# Side-chain changes at a nanobody interface with a DUF2283 protein

The nanobody examined here covers the N-terminal strand of its target, along with a helix end and loop near the C terminus. The target is a DUF2283 domain-containing protein from a Chloroflexota bacterium. All structures and outcomes are computed, and no affinity has been measured.

Target sequence: MMLIEYDPEADALYIRLTKDESGHGEVSHTRELDEQRRVDIGEADEVIGVEILWASQGFTLAGLPQRREIGEALNSLGTFASVS

Starting nanobody: QVQLQESGGGLVQAGGSLRLSCAASGRTSRINMMGWFRQAPGKEREFVAAIIPISDKTYDADSVKGRFAISRDNAKNTVYLQMNSLKPEDTAVYYCAASRVITVDMSPEYFDYWGQGTQVTVSS

Structure prediction before any mutation:
């Protein structure tokens, strides 16, 4: 199940990509895709989540894991711009 | 911390209506979902309805679709549950709940904050 959290004070969006919220899996390392987008990776090389900085200013989904599912989930928020 | 206070419960005859209110106070800026659950005696707490504050998108359980409506007053950090065409099966304690996350899995475990509950009793 994908969980989405937005912090309006930081303008930061976090998208947890686990399908069954069973784990608060520990982040082993973080891969920076660019200055705006970071991907958290677990010890088993699984994707834990995606952090988007300055989310209200728009961002792209290009190169993100589970891109389609993320796009569908973001549509439920109704406020974030995304560029495929 | 976030505090949730329900009001509007009571006794009503079948076919009647009630409107529940839930006022949120405290550090409400990180609330990304608010909603209602209910629990009848001997049953598990079940999802009723939810709303996403930043988009006003709503979700309803199938058992109440078309009869209950959730809405929000942005200026007051308050959500409402309008309950119409009430049935005896709707008798339960109704709980306001809030979450820092948005999810389509409306399990109680994803909700961080809970009110004390308000009793709704529907007589036949």
């Amino acid at each position: 199940m994908m969980l989405i959290e937005y912090d309006p004070e930081a303008d930061a969006l976090y998208i947890r990509l686990t399908k069954d919220e069973s784990g608060h899996g520990e982040v082993s390392h973080t891969r920076e895709l660019d200055e705006q987008r970071r991907v958290d990776i677990g010890e088993a090389d699984e994707v834990i989540g995606v952090e988007i900085l300055w989310a209200s200013q728009g961002f792209t989904l290009a190169g993100l894991p589970q891109r389609r599912e993320i796009g569908e989930a973001l549509n439920s928020l109704g406020t974030f711009a995304s560029v495929s | 911390q976030v505090q949730l206070q329900e009001s509007g419960g009571g006794l009503v005859q079948a076919g009647g209506s009630l409107r529940l209110s839930c006022a949120a106070s405290g550090r409400t800026s990180r609330i990304n979902m608010m909603g209602w659950f209910r629990q009848a005696p001997g049953k598990e707490r079940e999802f009723v309805a939810a709303i996403i504050p930043i988009s006003d998108k709503t979700y309803d359980a199938d058992s109440v679709k078309g009869r209950f409506a959730i809405s929000r007053d942005n200026a007051k950090n308050t959500v409402y549950l309008q309950m119409n065409s009430l049935k005896p099966e709707d008798t339960a304690v109704y709980y306001c709940a809030a979450s820092r996350v948005i999810t389509v899995d409306m399990s109680p475990e994803y909700f961080d904050y809970w009110g004390q509950g308000t009793q709704v009793t529907v007589s036949s």

Numbering runs sequentially along each chain, not by an antibody scheme. Every change is in the binder. Each variant is built on and compared with the incumbent, the best design so far, and replaces it only if predicted to bind better.

## CDR2 and CDR3 around target L77

Consider I54R, which replaces a CDR2 isoleucine lying against target L77. Predicted binding improves, and the change is kept. Arginine contacts target Y6 and F80 and hydrogen-bonds to the T79 backbone, while binder S29 gains a hydrogen bond to target E9. A long side chain with a polar tip probably suits this mix of aromatic rings and exposed backbone.

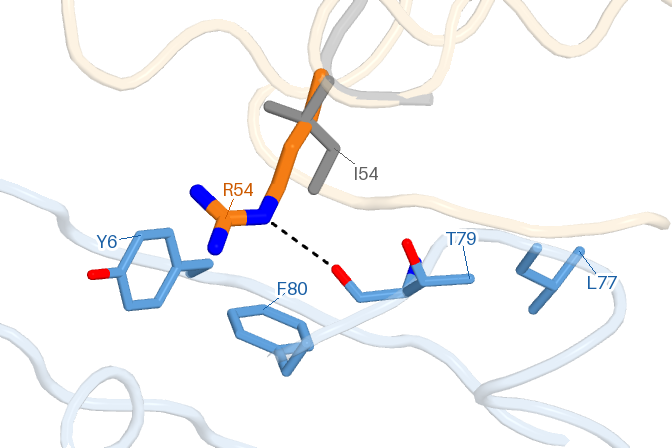
I54R is shown with target Y6, L77, T79 and F80, the old side chain in gray, the new in orange and target residues in blue. Throughout, dashed lines are the polar contacts of just the one model drawn; the text counts only contacts that most of the models share.

K57T+I102M alters a CDR2 lysine touching target S76 and a CDR3 isoleucine that touches target L77 and pairs backbones with I4. Applied together, they yield a much tighter predicted binder, the new incumbent. Threonine contacts target L77 and hydrogen-bonds to its backbone. Methionine keeps the pairing and lies against target I4, L77 and T79, and binder S55 now bonds to the target L77 backbone and touches G78. Fuller enclosure of the leucine may explain the gain, though neither change is isolated.

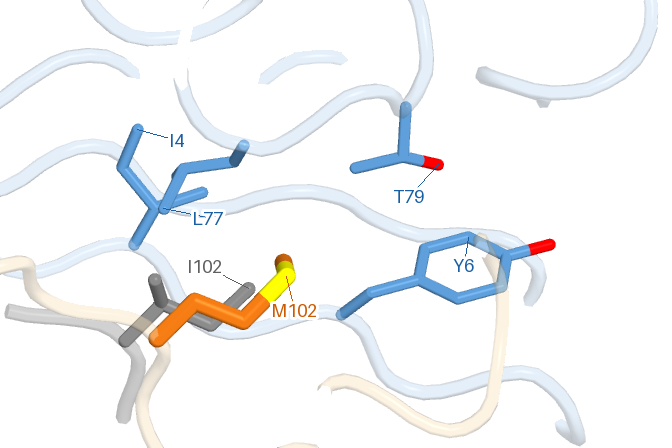
I102M is shown with target I4, Y6, L77 and T79.

Y59F removes a CDR2 hydroxyl that hydrogen-bonds to the target S76 backbone. Predicted affinity improves, and the change is carried forward. Phenylalanine only grazes target S76 and L77, but binder T103 gains a hydrogen bond to the target M2 backbone, so the benefit may be indirect.

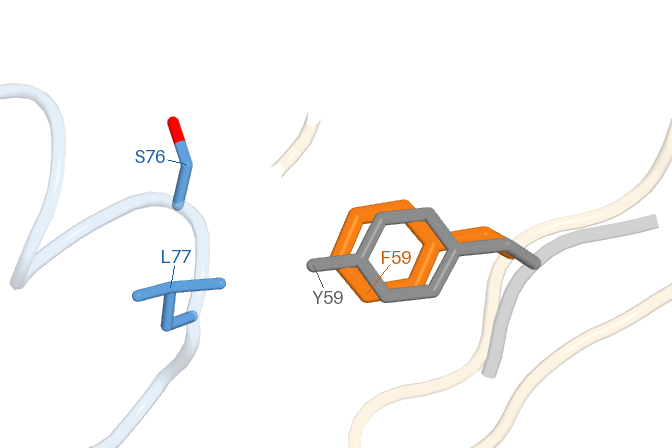
Y59F is shown with target S76 and L77.

## CDR3 beside target M1 and L3

V101N puts an amide in place of a valine resting on target L3. With this change, predicted binding holds steady. Asparagine makes the same contact, suggesting that the position need not be strictly nonpolar.

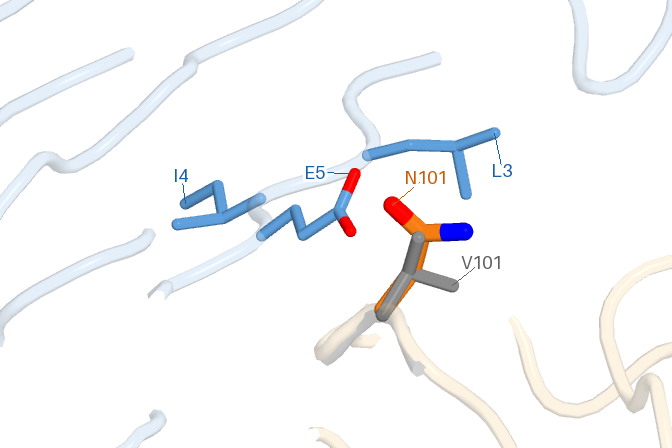
V101N is shown with target L3, I4 and E5.

Y110G removes a ring that lies against target M1 and L3. Introduced into the incumbent, it produces a loss in predicted binding. Glycine makes no lasting contact, presumably leaving these hydrophobic side chains less covered.

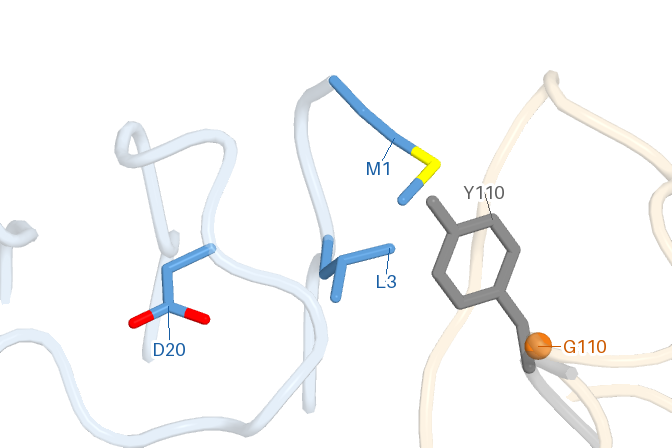
Y110G is shown with target M1, L3 and D20.

## CDR2 at the target's C-terminal loop

Consider S55I, at a serine that hydrogen-bonds to the target L77 backbone and touches G78. The change worsens modelled binding. Isoleucine contacts target T79 instead, and binder V104 meets target L77, but these contacts apparently do not make up for the lost bond.

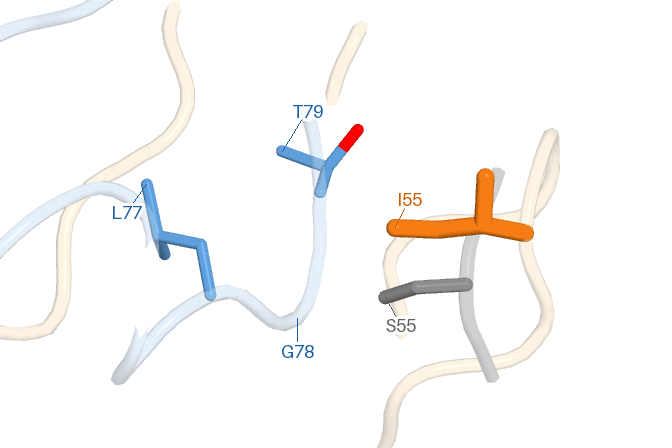
S55I is shown with target L77, G78 and T79.

S55D+T103S changes the same serine and a CDR3 threonine that bonds to the target M2 backbone and touches L3. The pair yields a looser predicted binder. Aspartate trades its position's contacts for a hydrogen bond and packing with target T79, while the new serine only brushes target M2, L3 and L77. Both original bonds to target backbone disappear, and either loss could be responsible.

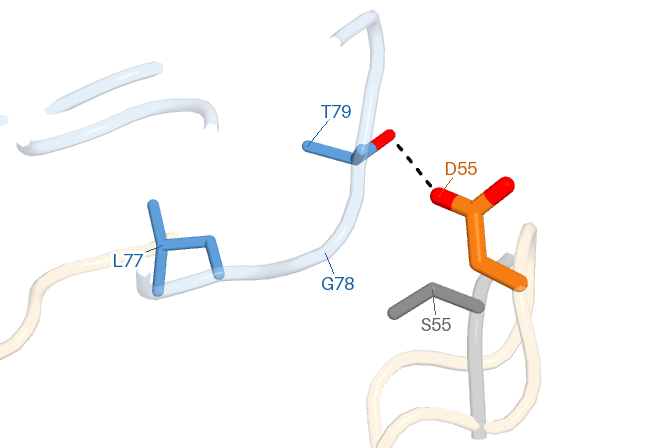
S55D is shown with target L77, G78 and T79.

## CDR1 near target P8 and E9

S29E replaces a serine that now only skims target P8 and E9. Predicted affinity stays as it is. Glutamate faintly touches target P8 alone, and its charge is probably exposed to solvent.

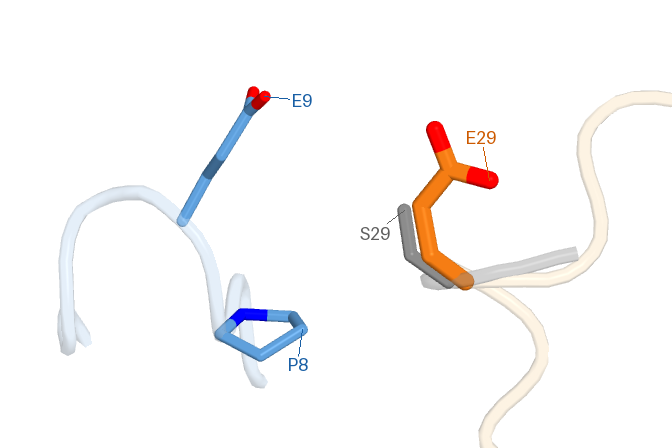
S29E is shown with target P8 and E9.

S29T adds a methyl group to the same peripheral serine. Computed binding holds steady. Threonine makes equally marginal contact with target P8 and E9, consistent with a position that contributes little.

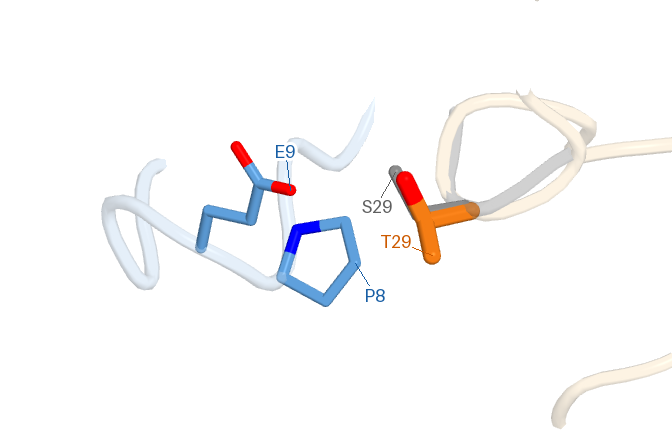
S29T is shown with target P8 and E9.

## CDR2 and the interface rim

S55Y places a ring where serine bonds to the target L77 backbone and touches G78. It produces a loss in predicted binding. Tyrosine lies against target G78 and T79 and bonds to the latter, while binder R54 loses its T79 bond and F80 contact and meets target P8. The ring may displace its neighbor, and like isoleucine and aspartate it gives up the bond to target L77.

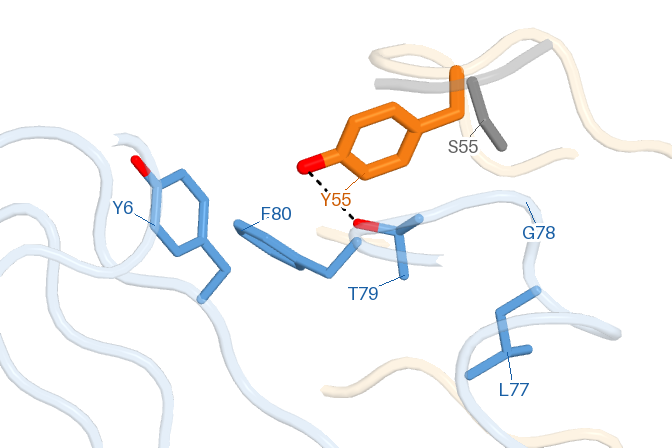
S55Y is shown with target Y6, L77, G78, T79 and F80.

Consider D56G+Y110V, which replaces a CDR2 aspartate lacking stable target contact and the tyrosine covering target M1 and L3. Predicted binding is essentially unchanged. Glycine 56 remains clear of the target, and valine still touches target M1. Partial hydrophobic cover may suffice at binder position 110, although D56G could mask a cost.

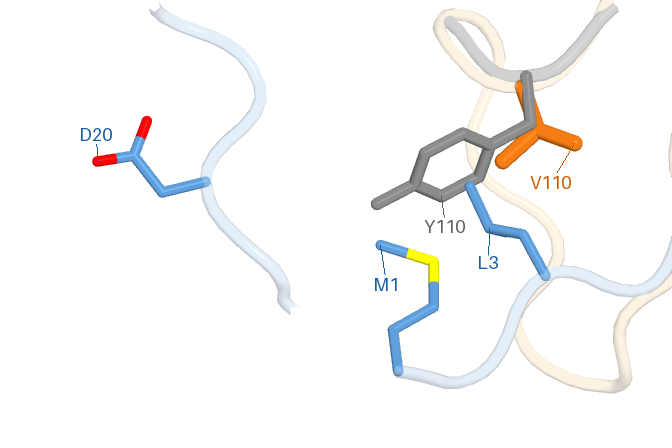
Y110V is shown with target M1, L3 and D20.

## CDR1 along the target strand

N32D puts a charge on an asparagine that contacts target Y6 and hydrogen-bonds to its backbone. It yields a looser predicted binder. The bond survives but the packing does not, binder R30 loses its salt bridge to target D7, and binder D105 leaves target M1. An added acid plausibly sits poorly near target E5 and D7.

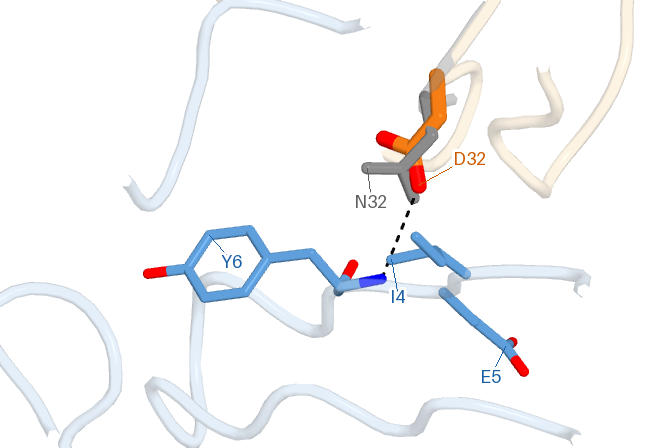
N32D is shown with target I4, E5 and Y6.

R30I+N32L replaces that asparagine and the arginine that forms salt bridges with target E5 and D7. Predicted affinity weakens. Isoleucine has no persistent contact, leucine touches target E5 and Y6 without a hydrogen bond, and binder V101 leaves target L3. This acidic stretch seems to prefer polar partners, but the two effects cannot be separated.

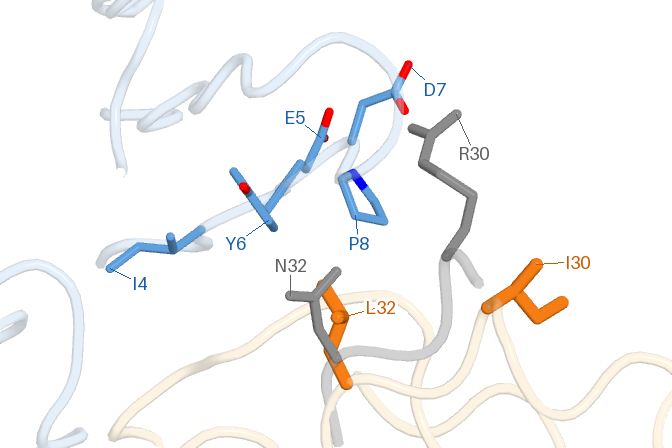
R30I+N32L is shown with target I4, E5, Y6, D7 and P8.

## CDR3 and CDR2 across both target segments

D105E lengthens a CDR3 acid that touches target M1. Modelled binding holds steady. Glutamate keeps the contact and adds a hydrogen bond to the target M1 backbone, which may be worth little at an exposed chain end.

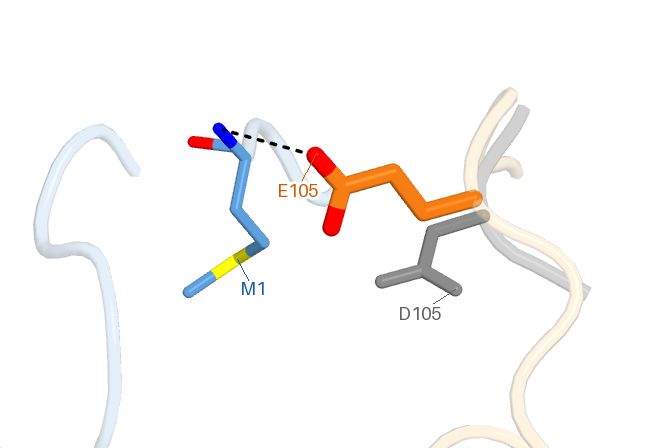
D105E is shown with target M1.

I52F+V101A enlarges a CDR2 residue against target L77 and shrinks the valine on target L3. Introduced into the incumbent, the pair produces a large loss in predicted binding. Both new residues keep the same partners, so the contacts do not explain the result.

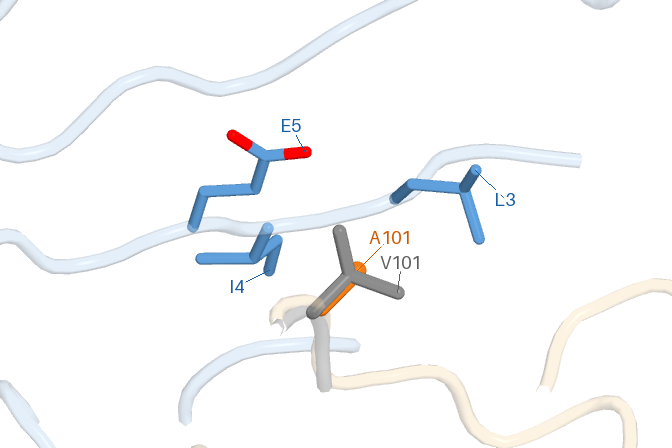
V101A is shown with target L3, I4 and E5.

Consider R54I+T103I. The arginine contacts target Y6, T79 and F80 and bonds to T79, and the threonine touches target L3 and bonds to the M2 backbone. Predicted binding worsens sharply. Isoleucine 54 retains the packing partners, isoleucine 103 only grazes target L3 and L77, and both hydrogen bonds vanish. The earlier gain from I54R suggests that the reversal contributes, but its share is unknown.

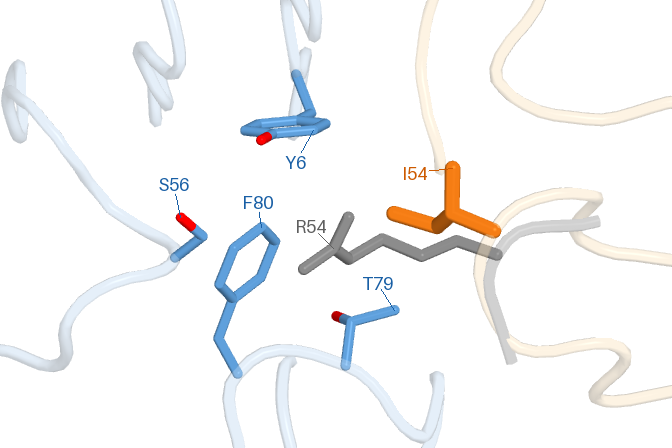
R54I is shown with target Y6, S56, T79 and F80.

T57V swaps hydroxyl for methyl on the threonine that contacts target L77 and bonds to its backbone. It yields a binder predicted to be equivalent to the incumbent. Valine keeps the packing without the bond, suggesting that shape matters more here.

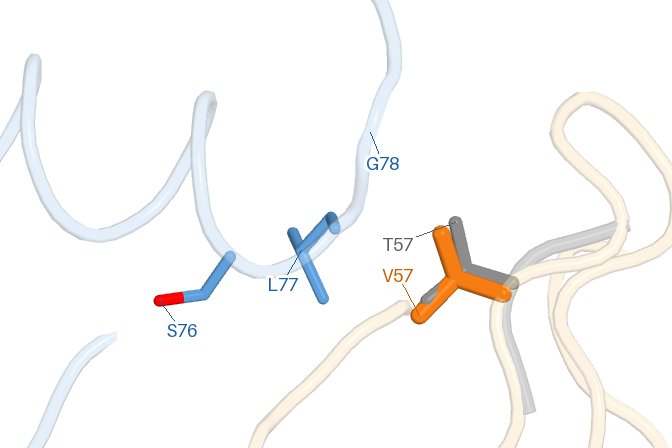
T57V is shown with target S76, L77 and G78.

## The interface as a whole

The best design carries I54R+K57T+Y59F+I102M. It is predicted to bind far better than the starting nanobody, with a confidently modelled interface.

Final nanobody: QVQLQESGGGLVQAGGSLRLSCAASGRTSRINMMGWFRQAPGKEREFVAAIIPRSDTTFDADSVKGRFAISRDNAKNTVYLQMNSLKPEDTAVYYCAASRVMTVDMSPEYFDYWGQGTQVTVSS

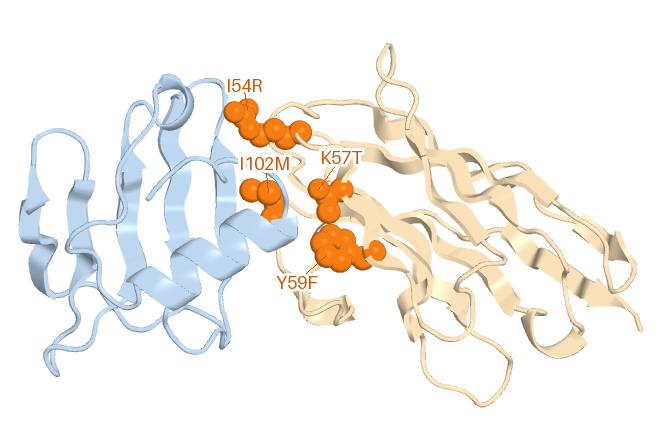
The final complex shows the target in pale blue and the binder in pale orange, with side chains that differ from the start as orange spheres.

Around target L77 and its loop, the predictions favor arginine at binder position 54, serine at 55, compact threonine or valine at 57, and phenylalanine over tyrosine at 59. Methionine at 102, assessed only together with K57T, links this patch to the target strand. Along that strand, they favor keeping binder R30 opposite target E5 and D7, neutral N32 at target Y6, T103 at the target M2 backbone, and a hydrophobic side chain at 110 over target M1. Evidence for binder R30 and T103 comes from paired changes.

Binder position 29 is tolerant, as are 101 to asparagine and 105 to glutamate. The predictions disfavor bulk at 55, an acid at 32, glycine at 110, the I52F+V101A combination, and paired changes that strip polar contacts from binder positions 30 and 32, 54 and 103, or 55 and 103.